The target is an RNA-binding protein from an Oscillospiraceae bacterium, or possibly one domain of it: MAENRFLTYKDKPIVKCGKEIYYGDMSEPYVVRFNILSTKKEGDATIPEKVSVELLKSDTQLPEKERVSKNTVKDSFFDALDVGFIWLERALKS

The starting binder is a nanobody, numbered sequentially along its chain: QVQLQESGGGLVQAGGSLRLSCAASGRTDSIASIGWFRQAPGKEREFVAAIVFLVDETKYVDSVKGRFTISRDNSKNTVYLEMNSLKPEDTAVYYCGAATKITRGFGSEPVMAYWGQGTQVTVSS

Structure prediction before any mutation:
Amino acid sequence: MAENRFLTYKDKPIVKCGKEIYYGDMSEPYVVRFNILSTKKEGDATIPEKVSVELLKSDTQLPEKERVSKNTVKDSFFDALDVGFIWLERALKS
Amino acid sequence: QVQLQESGGGLVQAGGSLRLSCAASGRTDSIASIGWFRQAPGKEREFVAAIVFLVDETKYVDSVKGRFTISRDNSKNTVYLEMNSLKPEDTAVYYCGAATKITRGFGSEPVMAYWGQGTQVTVSS
């Protein structure tokens, strides 16, 4: 049986699709989308600086404007991930 | 199944520089992050630096910020630790570890699924 090779965060899939990062399962009513809006140099590394977080309705037939339930911008990927996790947990729980 | 091999350790005088390498092989597509850790004689292994492969975000322990730089070469499945302005207290065996899940706790050893064998770094005064 082939095993899923996608990464997880707190038992949910997280995957980069082009410039966008999706967190959660599209079969659920909501997912989270991250975008790296800017980067900065730290030594020789290029790391995320501004990262957007969007709580999306999974229904792709809706206009993009209507899919975005919440959005914010954070100053690191990990801060964005914290917000994304909290929003997704709340959205999927009654 | 991920194998990690460190290299680049050695003896250097205080103020000097070394570049450590961590070469990954096997199922490298399953790696979420690689981190560097060190263990001095009689002490517990401590976190030094890590890089998250999904977004190339880095984290450092405070004592090495501004002196050490972690980076990676995507084409070679290799992560580097550039160590500058070395001090005798940096003397330790340096290990690289690979995590297969994204976590916030890079300083926690339970998050690493695979470890290399270590490379000795000795900084003389």
């Amino acid at each position: 049986m082939a095993e899923n090779r996608f990464l997880t965060y707190k038992d949910k899939p997280i995957v980069k699709c082009g410039k966008e990062i999706y967190y959660g399962d599209m079969s659920e009513p909501y997912v989270v989308r991250f975008n790296i809006l800017s980067t900065k140099k730290e030594g020789d590394a290029t790391i995320p600086e501004k990262v957007s977080v969007e709580l999306l309705k999974s229904d792709t037939q809706l206009p993009e404007k209507e899919r975005v339930s919440k959005n914010t911008v954070k100053d690191s990927f990990f801060d964005a991930l914290d917000v994304g996790f909290i929003w997704l947990e709340r959205a999927l729980k009654s | 199944q991920v194998q990690l091999q460190e290299s680049g350790g050695g003896l250097v005088q205080a103020g000097g520089s070394l570049r450590l390498s961590c070469a990954a092989s096997g199922r490298t597509d399953s790696i979420a992050s690689i981190g560097w850790f060190r263990q001095a004689p009689g002490k517990e292994r401590e976190f030094v630096a890590a890089i998250v492969f999904l977004v190339d975000e880095t984290k450092y322990v405070d004592s090495v910020k501004g002196r050490f730089t972690i980076s990676r070469d995507n084409s070679k499945n290799t992560v580097y630790l550039e160590m500058n302005s070395l001090k005798p207290e940096d003397t330790a065996v340096y290990y690289c570890g690979a995590a297969t899940k994204i976590t916030r706790g890079f300083g926690s050893e339970p998050v690493m699924a695979y470890w290399g064998q270590g490379t000795q770094v000795t900084v003389s005064s």

The target site combines hydrophobic strand residues (I14, I21, I36, P48), a helix bearing F77, F78, D79 and D82, and an N-terminal loop including R5 to Y9. The nanobody's CDR1 meets that loop, CDR2 covers the strands and both phenylalanines, and CDR3 reaches both loop and helix. All structures and effects on binding here come from computation, not experiment. Each mutant is made from and compared with the incumbent, the best design so far.

## Mutant 1: E57K

E57K is expected to reduce affinity. In CDR2, E57 hydrogen-bonds to the backbone of target F77 and lies against F78, whereas the lysine version has no reliable docking geometry. Lysine cannot accept a hydrogen bond as a carboxylate can, which may explain the loss.

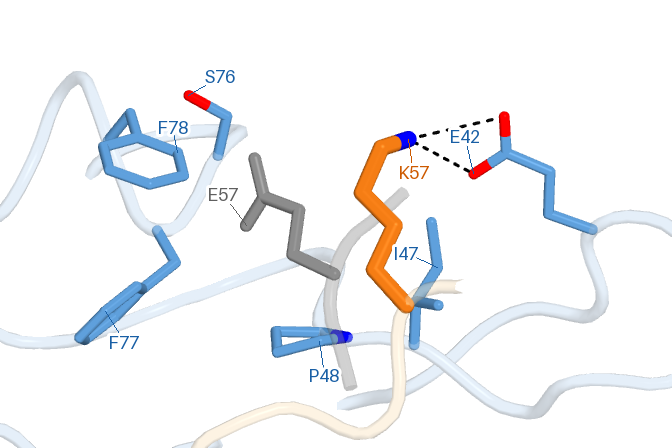
E57K near target S76, F77 and F78, with the old side chain gray, the new one orange and target residues blue. Dashes in these pictures mark polar contacts in a single prediction; some don't hold up in repeat predictions, and the text doesn't count them.

## Mutant 2: S30R, G105Y, S108R

Together, S30R, G105Y and S108R are predicted to stabilize the complex, making this the incumbent. In CDR1, S30 only grazes target L7, while the longer arginine hydrogen-bonds to the backbone of target A2. Neither CDR3 position makes lasting contact before or after. Binder E57 also gains contact with target S76 and a hydrogen bond to the F78 backbone. No single swap can be credited.

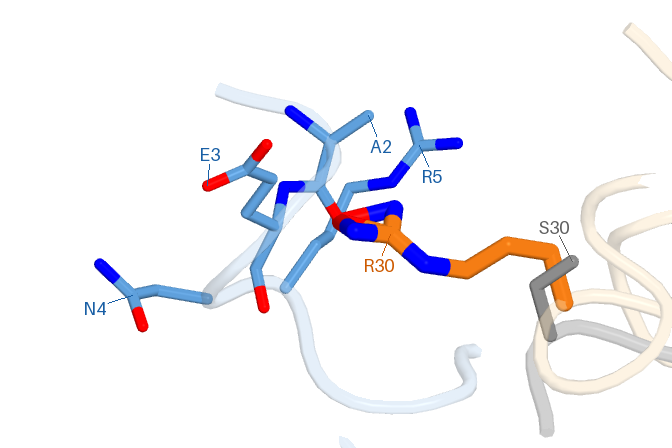
S30R beside target residues A2 to R5.

## Mutant 3: L54Y, D56V

Pairing L54Y with D56V is expected to reduce affinity sharply. CDR2's L54 nestles against target I14, I21 and F77, while D56 skims T46, I47 and P48. The mutant cannot be placed with confidence, and either swap could be responsible.

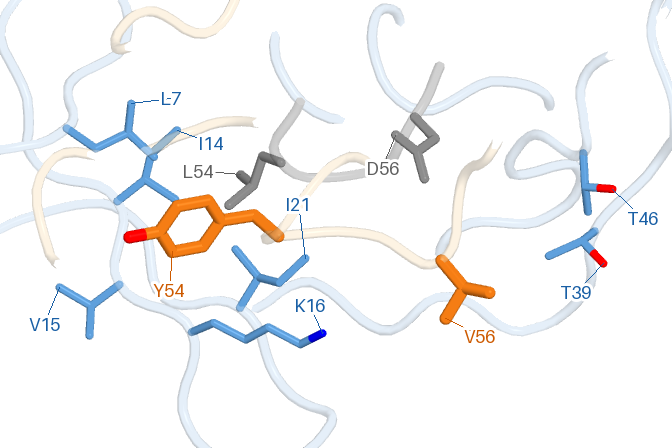
L54Y and D56V with target I14, K16, I21 and T46.

## Mutant 4: R30I, V52L

A large predicted stabilization follows from R30I with V52L, and both are carried forward. I30 gives up the hydrogen bond to target A2 and just brushes L7, so that bond appears dispensable. In CDR2, V52 touches only target F78, but leucine reaches F77 too, and binder R104 adds a salt bridge to target D79. Better coverage of the aromatic pair is a plausible cause, though neither swap is isolated.

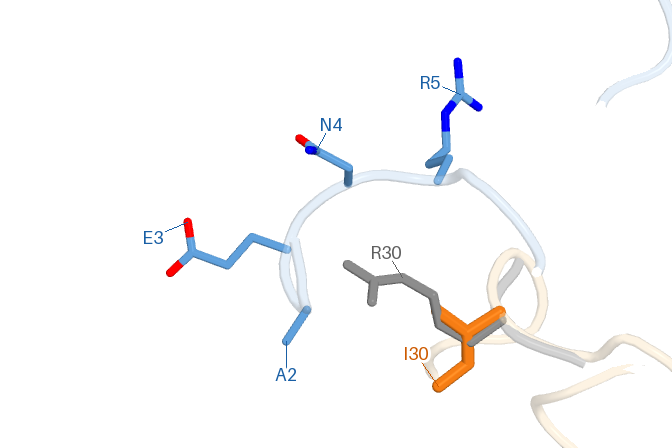
R30I alongside target A2, E3, N4 and R5.

## Mutant 5: L54Y

On its own, L54Y is predicted to destabilize the complex severely. Leucine rests on target I14 and F77, and tyrosine again leaves no credible pose, this time without D56V. The hydrophobic patch probably cannot accommodate a large ring with a polar tip.

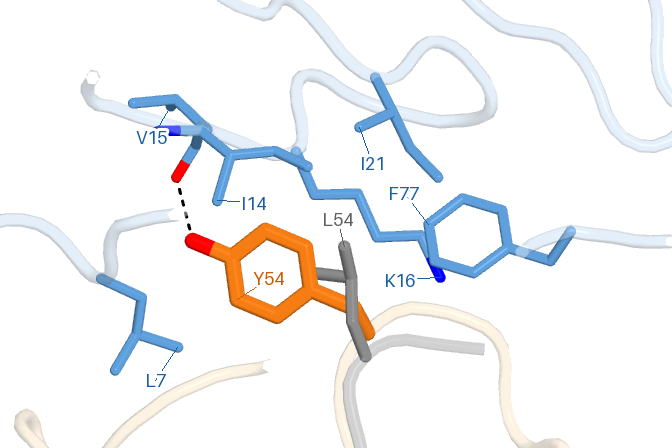
L54Y among target I14, K16, I21 and F77.

## Mutant 6: V55L

Expected affinity drops steeply with V55L. This CDR2 valine sits against target P48 and F77, and with leucine the docking becomes uncertain. Both are hydrophobic, so shape is the likely issue: leucine is longer and branches farther from the backbone.

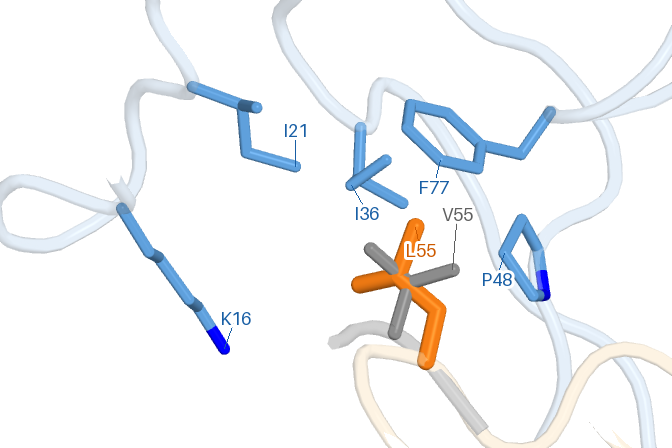
V55L near target I36, P48 and F77.

## Mutant 7: L52Y, E57D

The combination of L52Y and E57D is predicted to destabilize the complex greatly. Y52 keeps target F78 but loses F77. The shorter D57 still touches target P48 and F78, yet makes neither of glutamate's hydrogen bonds to the F77 and F78 backbone. Binder R104 exchanges its salt bridge to target D79 for a hydrogen bond to Y9. Both swaps may loosen the hold on the helix.

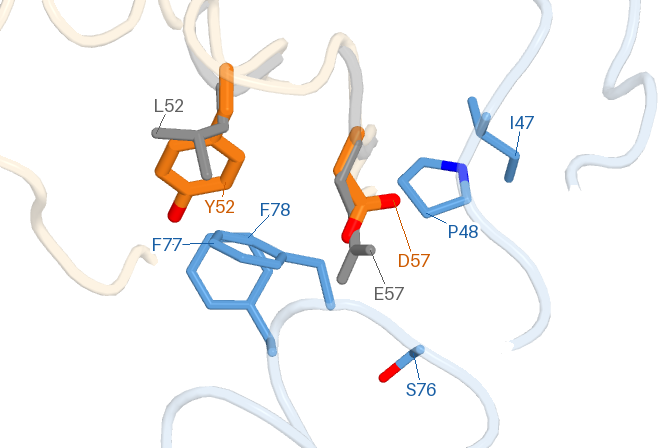
L52Y and E57D facing target P48, F77 and F78.

## Mutant 8: L52M, T100A

L52M plus T100A is expected to reduce affinity. Methionine touches both target phenylalanines as leucine does, and CDR3 position 100 grazes target L7 either way. The visible cost falls on binder E57, which loses target S76 and F77, including the F77 hydrogen bond. Which swap causes this is unclear.

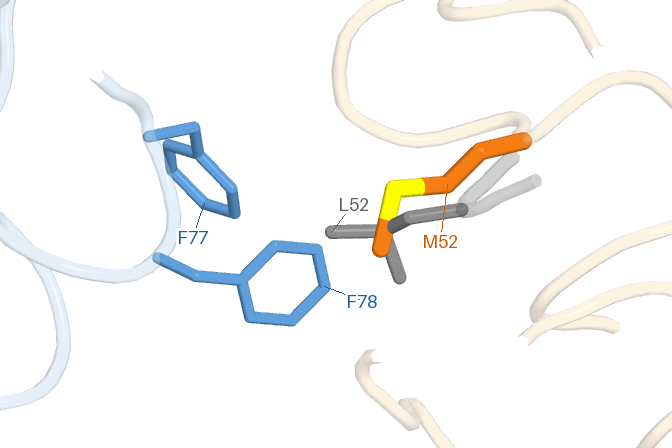
L52M against target F77 and F78.

## Mutant 9: A32Y

With A32Y, the complex is predicted to be far less stable. Both alanine and tyrosine at this CDR1 position contact target L7, but binder L52 and E57 no longer lie against target F77, and E57 trades S76 for I47. The added bulk may push CDR2 out of place.

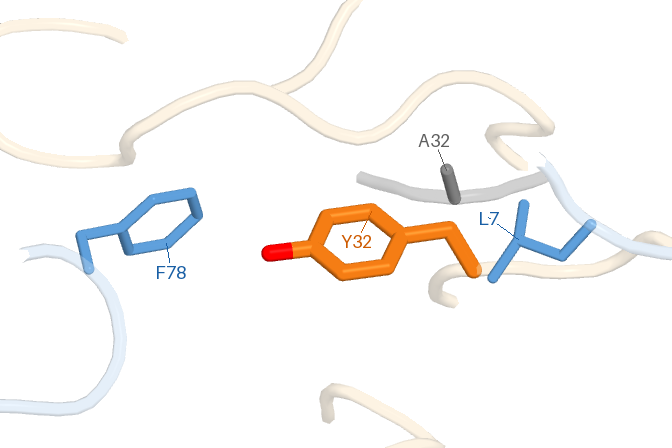
A32Y next to target L7 and F78.

## Mutant 10: T58S

T58S is expected to reduce affinity. Serine preserves this CDR2 residue's hydrogen bond to target E42, but binder Y60 loses its own bond to E42. Threonine's methyl group may help hold the local geometry.

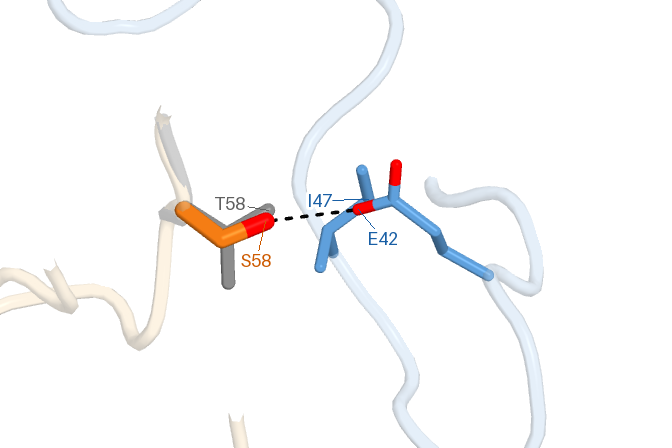
T58S with target E42 and I47.

## Mutant 11: A32F

A32F is predicted to destabilize the complex strongly. Contact with target L7 persists, and binder L54 gains a backbone hydrogen bond to target K16. CDR3 suffers, however: I102 loses its backbone pairing with target T8, and R104 loses its hydrogen bond to F78 and its packing on D82. Since both aromatic swaps fare badly, size looks a likelier problem than tyrosine's hydroxyl.

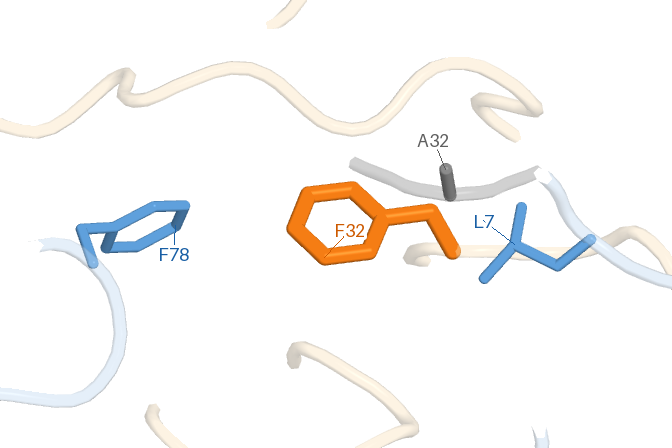
A32F beside target L7 and F78.

## Mutant 12: I102W

A major reduction in affinity is expected from I102W. Isoleucine pairs backbones with target T8 and lies against Y9 and I14, whereas tryptophan contacts F78 and L81 in a shifted pose. Binder R104 loses its bonds to target F78 and D79, and binder Y60 its bond to target E42. The indole seems too large for isoleucine's space.

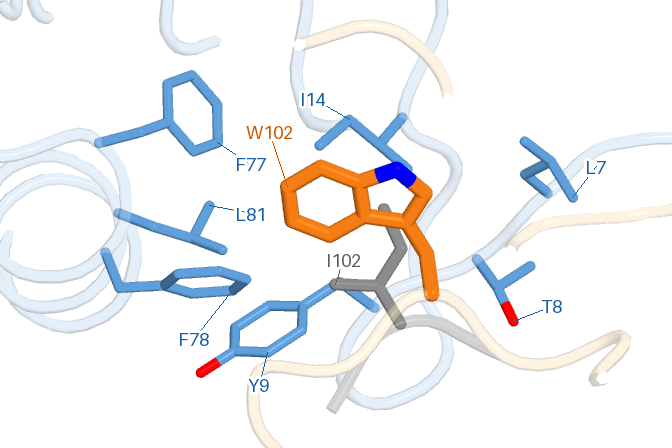
I102W among target T8, Y9, I14, F78 and L81.

## Mutant 13: L52F

L52F is predicted to destabilize the complex substantially. Leucine touches target F77 and F78, but phenylalanine only F78. Binder E57 loses target S76 and the F78 hydrogen bond, Y60 releases target E42, and R27 approaches the like-charged target R5. In this pose, the rigid ring apparently fits poorly.

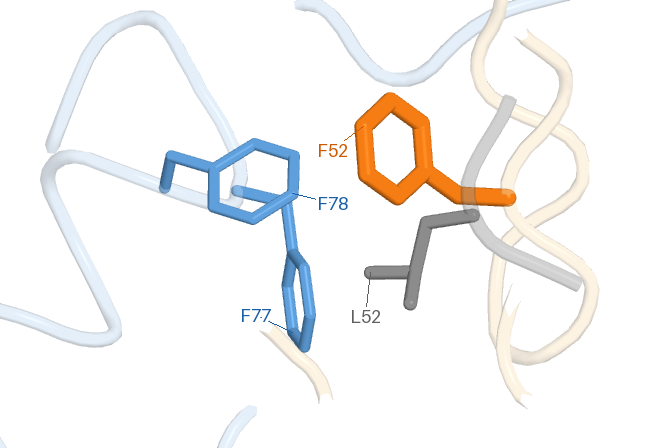
L52F facing target F77 and F78.

## Mutant 14: D29G, A32N, T58V

Combining D29G, A32N and T58V is expected to reduce affinity markedly. Glycine drops CDR1's faint contact with target R5, while N32 still touches target L7. Valine, lacking a hydroxyl, replaces the hydrogen bond to target E42 with packing on I47. The salt bridge from binder R104 to target D79 also disappears. The blame cannot be divided among the three.

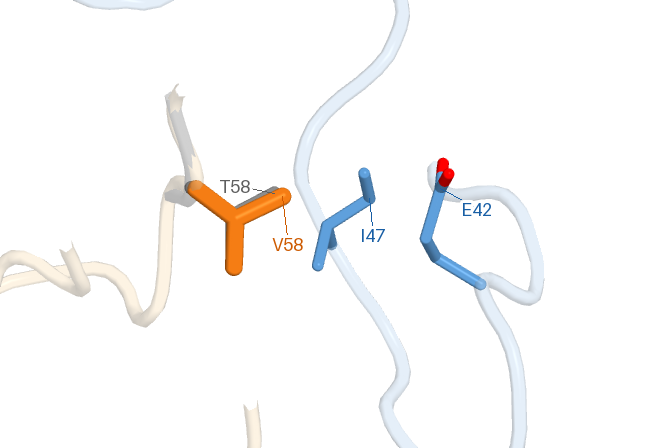
T58V near target E42 and I47.

## Mutant 15: P110N

P110N is expected to enhance affinity and becomes the incumbent. Neither residue at this CDR3 position makes steady target contact, but the pose shifts. Binder T58 pairs backbones with target T46, R27 hydrogen-bonds to the backbone of target N4, and E57 leaves target S76 and F77 for I47. Removing proline's backbone constraint may let the nanobody settle differently.

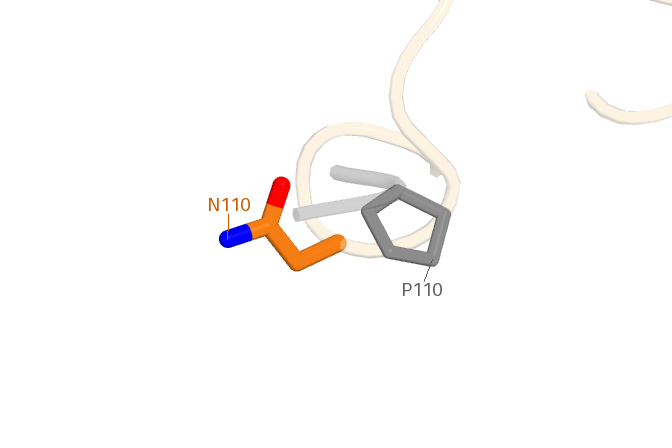
P110N, with the old binder laid onto the new pose and no target residue close enough to draw.

## Mutant 16: L52F

Made on the N110 incumbent, L52F is predicted to stabilize the complex and is kept. Phenylalanine now retains both of leucine's partners, target F77 and F78. Binder R104 forms a salt bridge with target D79, although I102 loses target F78. Only P110N separates this from mutant 13, suggesting that the shifted pose makes room for the ring.

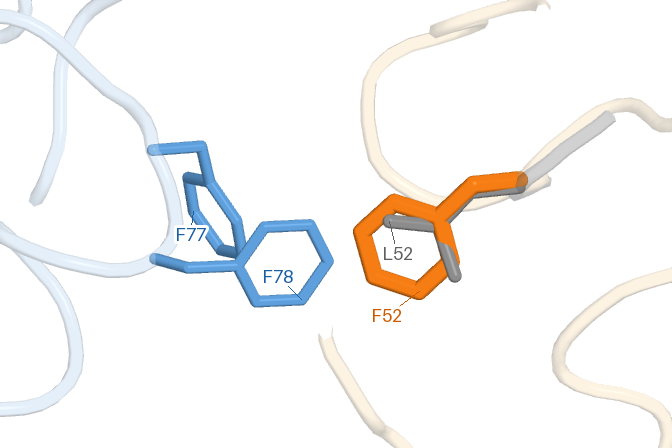
L52F beside target F77 and F78.

## Mutant 17: D29Q

D29Q leaves expected affinity essentially unchanged, so the incumbent stays. Aspartate skims target R5 and L7, and glutamine adds only a light touch on F6. Binder L54 gains target L7 and I102 gains target I14, without evident benefit. Position 29 seems too peripheral for its charge to matter much.

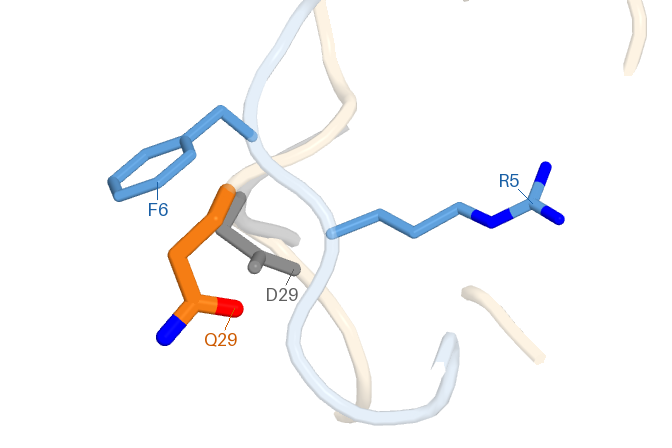
D29Q near target R5 and F6.

## What the target wants

The best design is mutant 16, which carries S30I, V52F, G105Y, S108R and P110N and is predicted to bind far better than the starting nanobody: QVQLQESGGGLVQAGGSLRLSCAASGRTDIIASIGWFRQAPGKEREFVAAIFFLVDETKYVDSVKGRFTISRDNSKNTVYLEMNSLKPEDTAVYYCGAATKITRYFGRENVMAYWGQGTQVTVSS

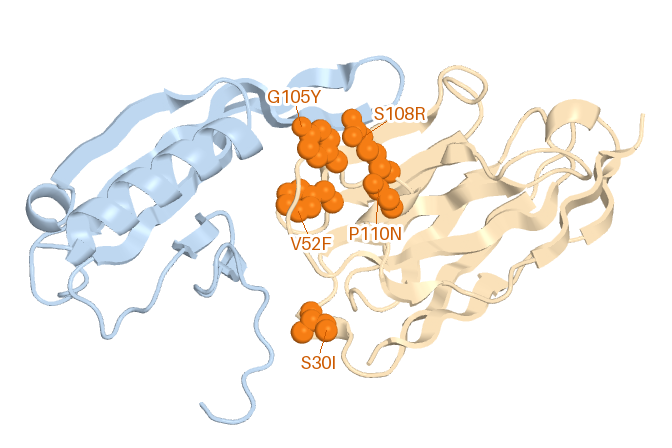
The final complex, with the target pale blue, the binder pale orange and side chains that differ from the start as orange spheres.

The predictions favor closely fitted hydrophobic side chains in CDR2. Binder position 52 should cover both target F77 and F78, with leucine in the earlier pose or phenylalanine once P110N is present. L54 suits target I14, I21 and F77, and V55 suits I36, P48 and F77. Glutamate at 57 and threonine at 58 outperform the alternatives tried, and end up against target I47 and P48 and paired with the T46 backbone, respectively.

In CDR3, the modelled interface has I102 against target Y9, F106 against target F78, and a positive R104 bridging target D79 and D82.

The predictions argue against aromatic rings at binder 32, tyrosine at 54, leucine at 55, lysine at 57 and tryptophan at 102. Extra bulk is favored only where the pose appears to leave room, and that can depend on a residue that makes no steady contact with the target.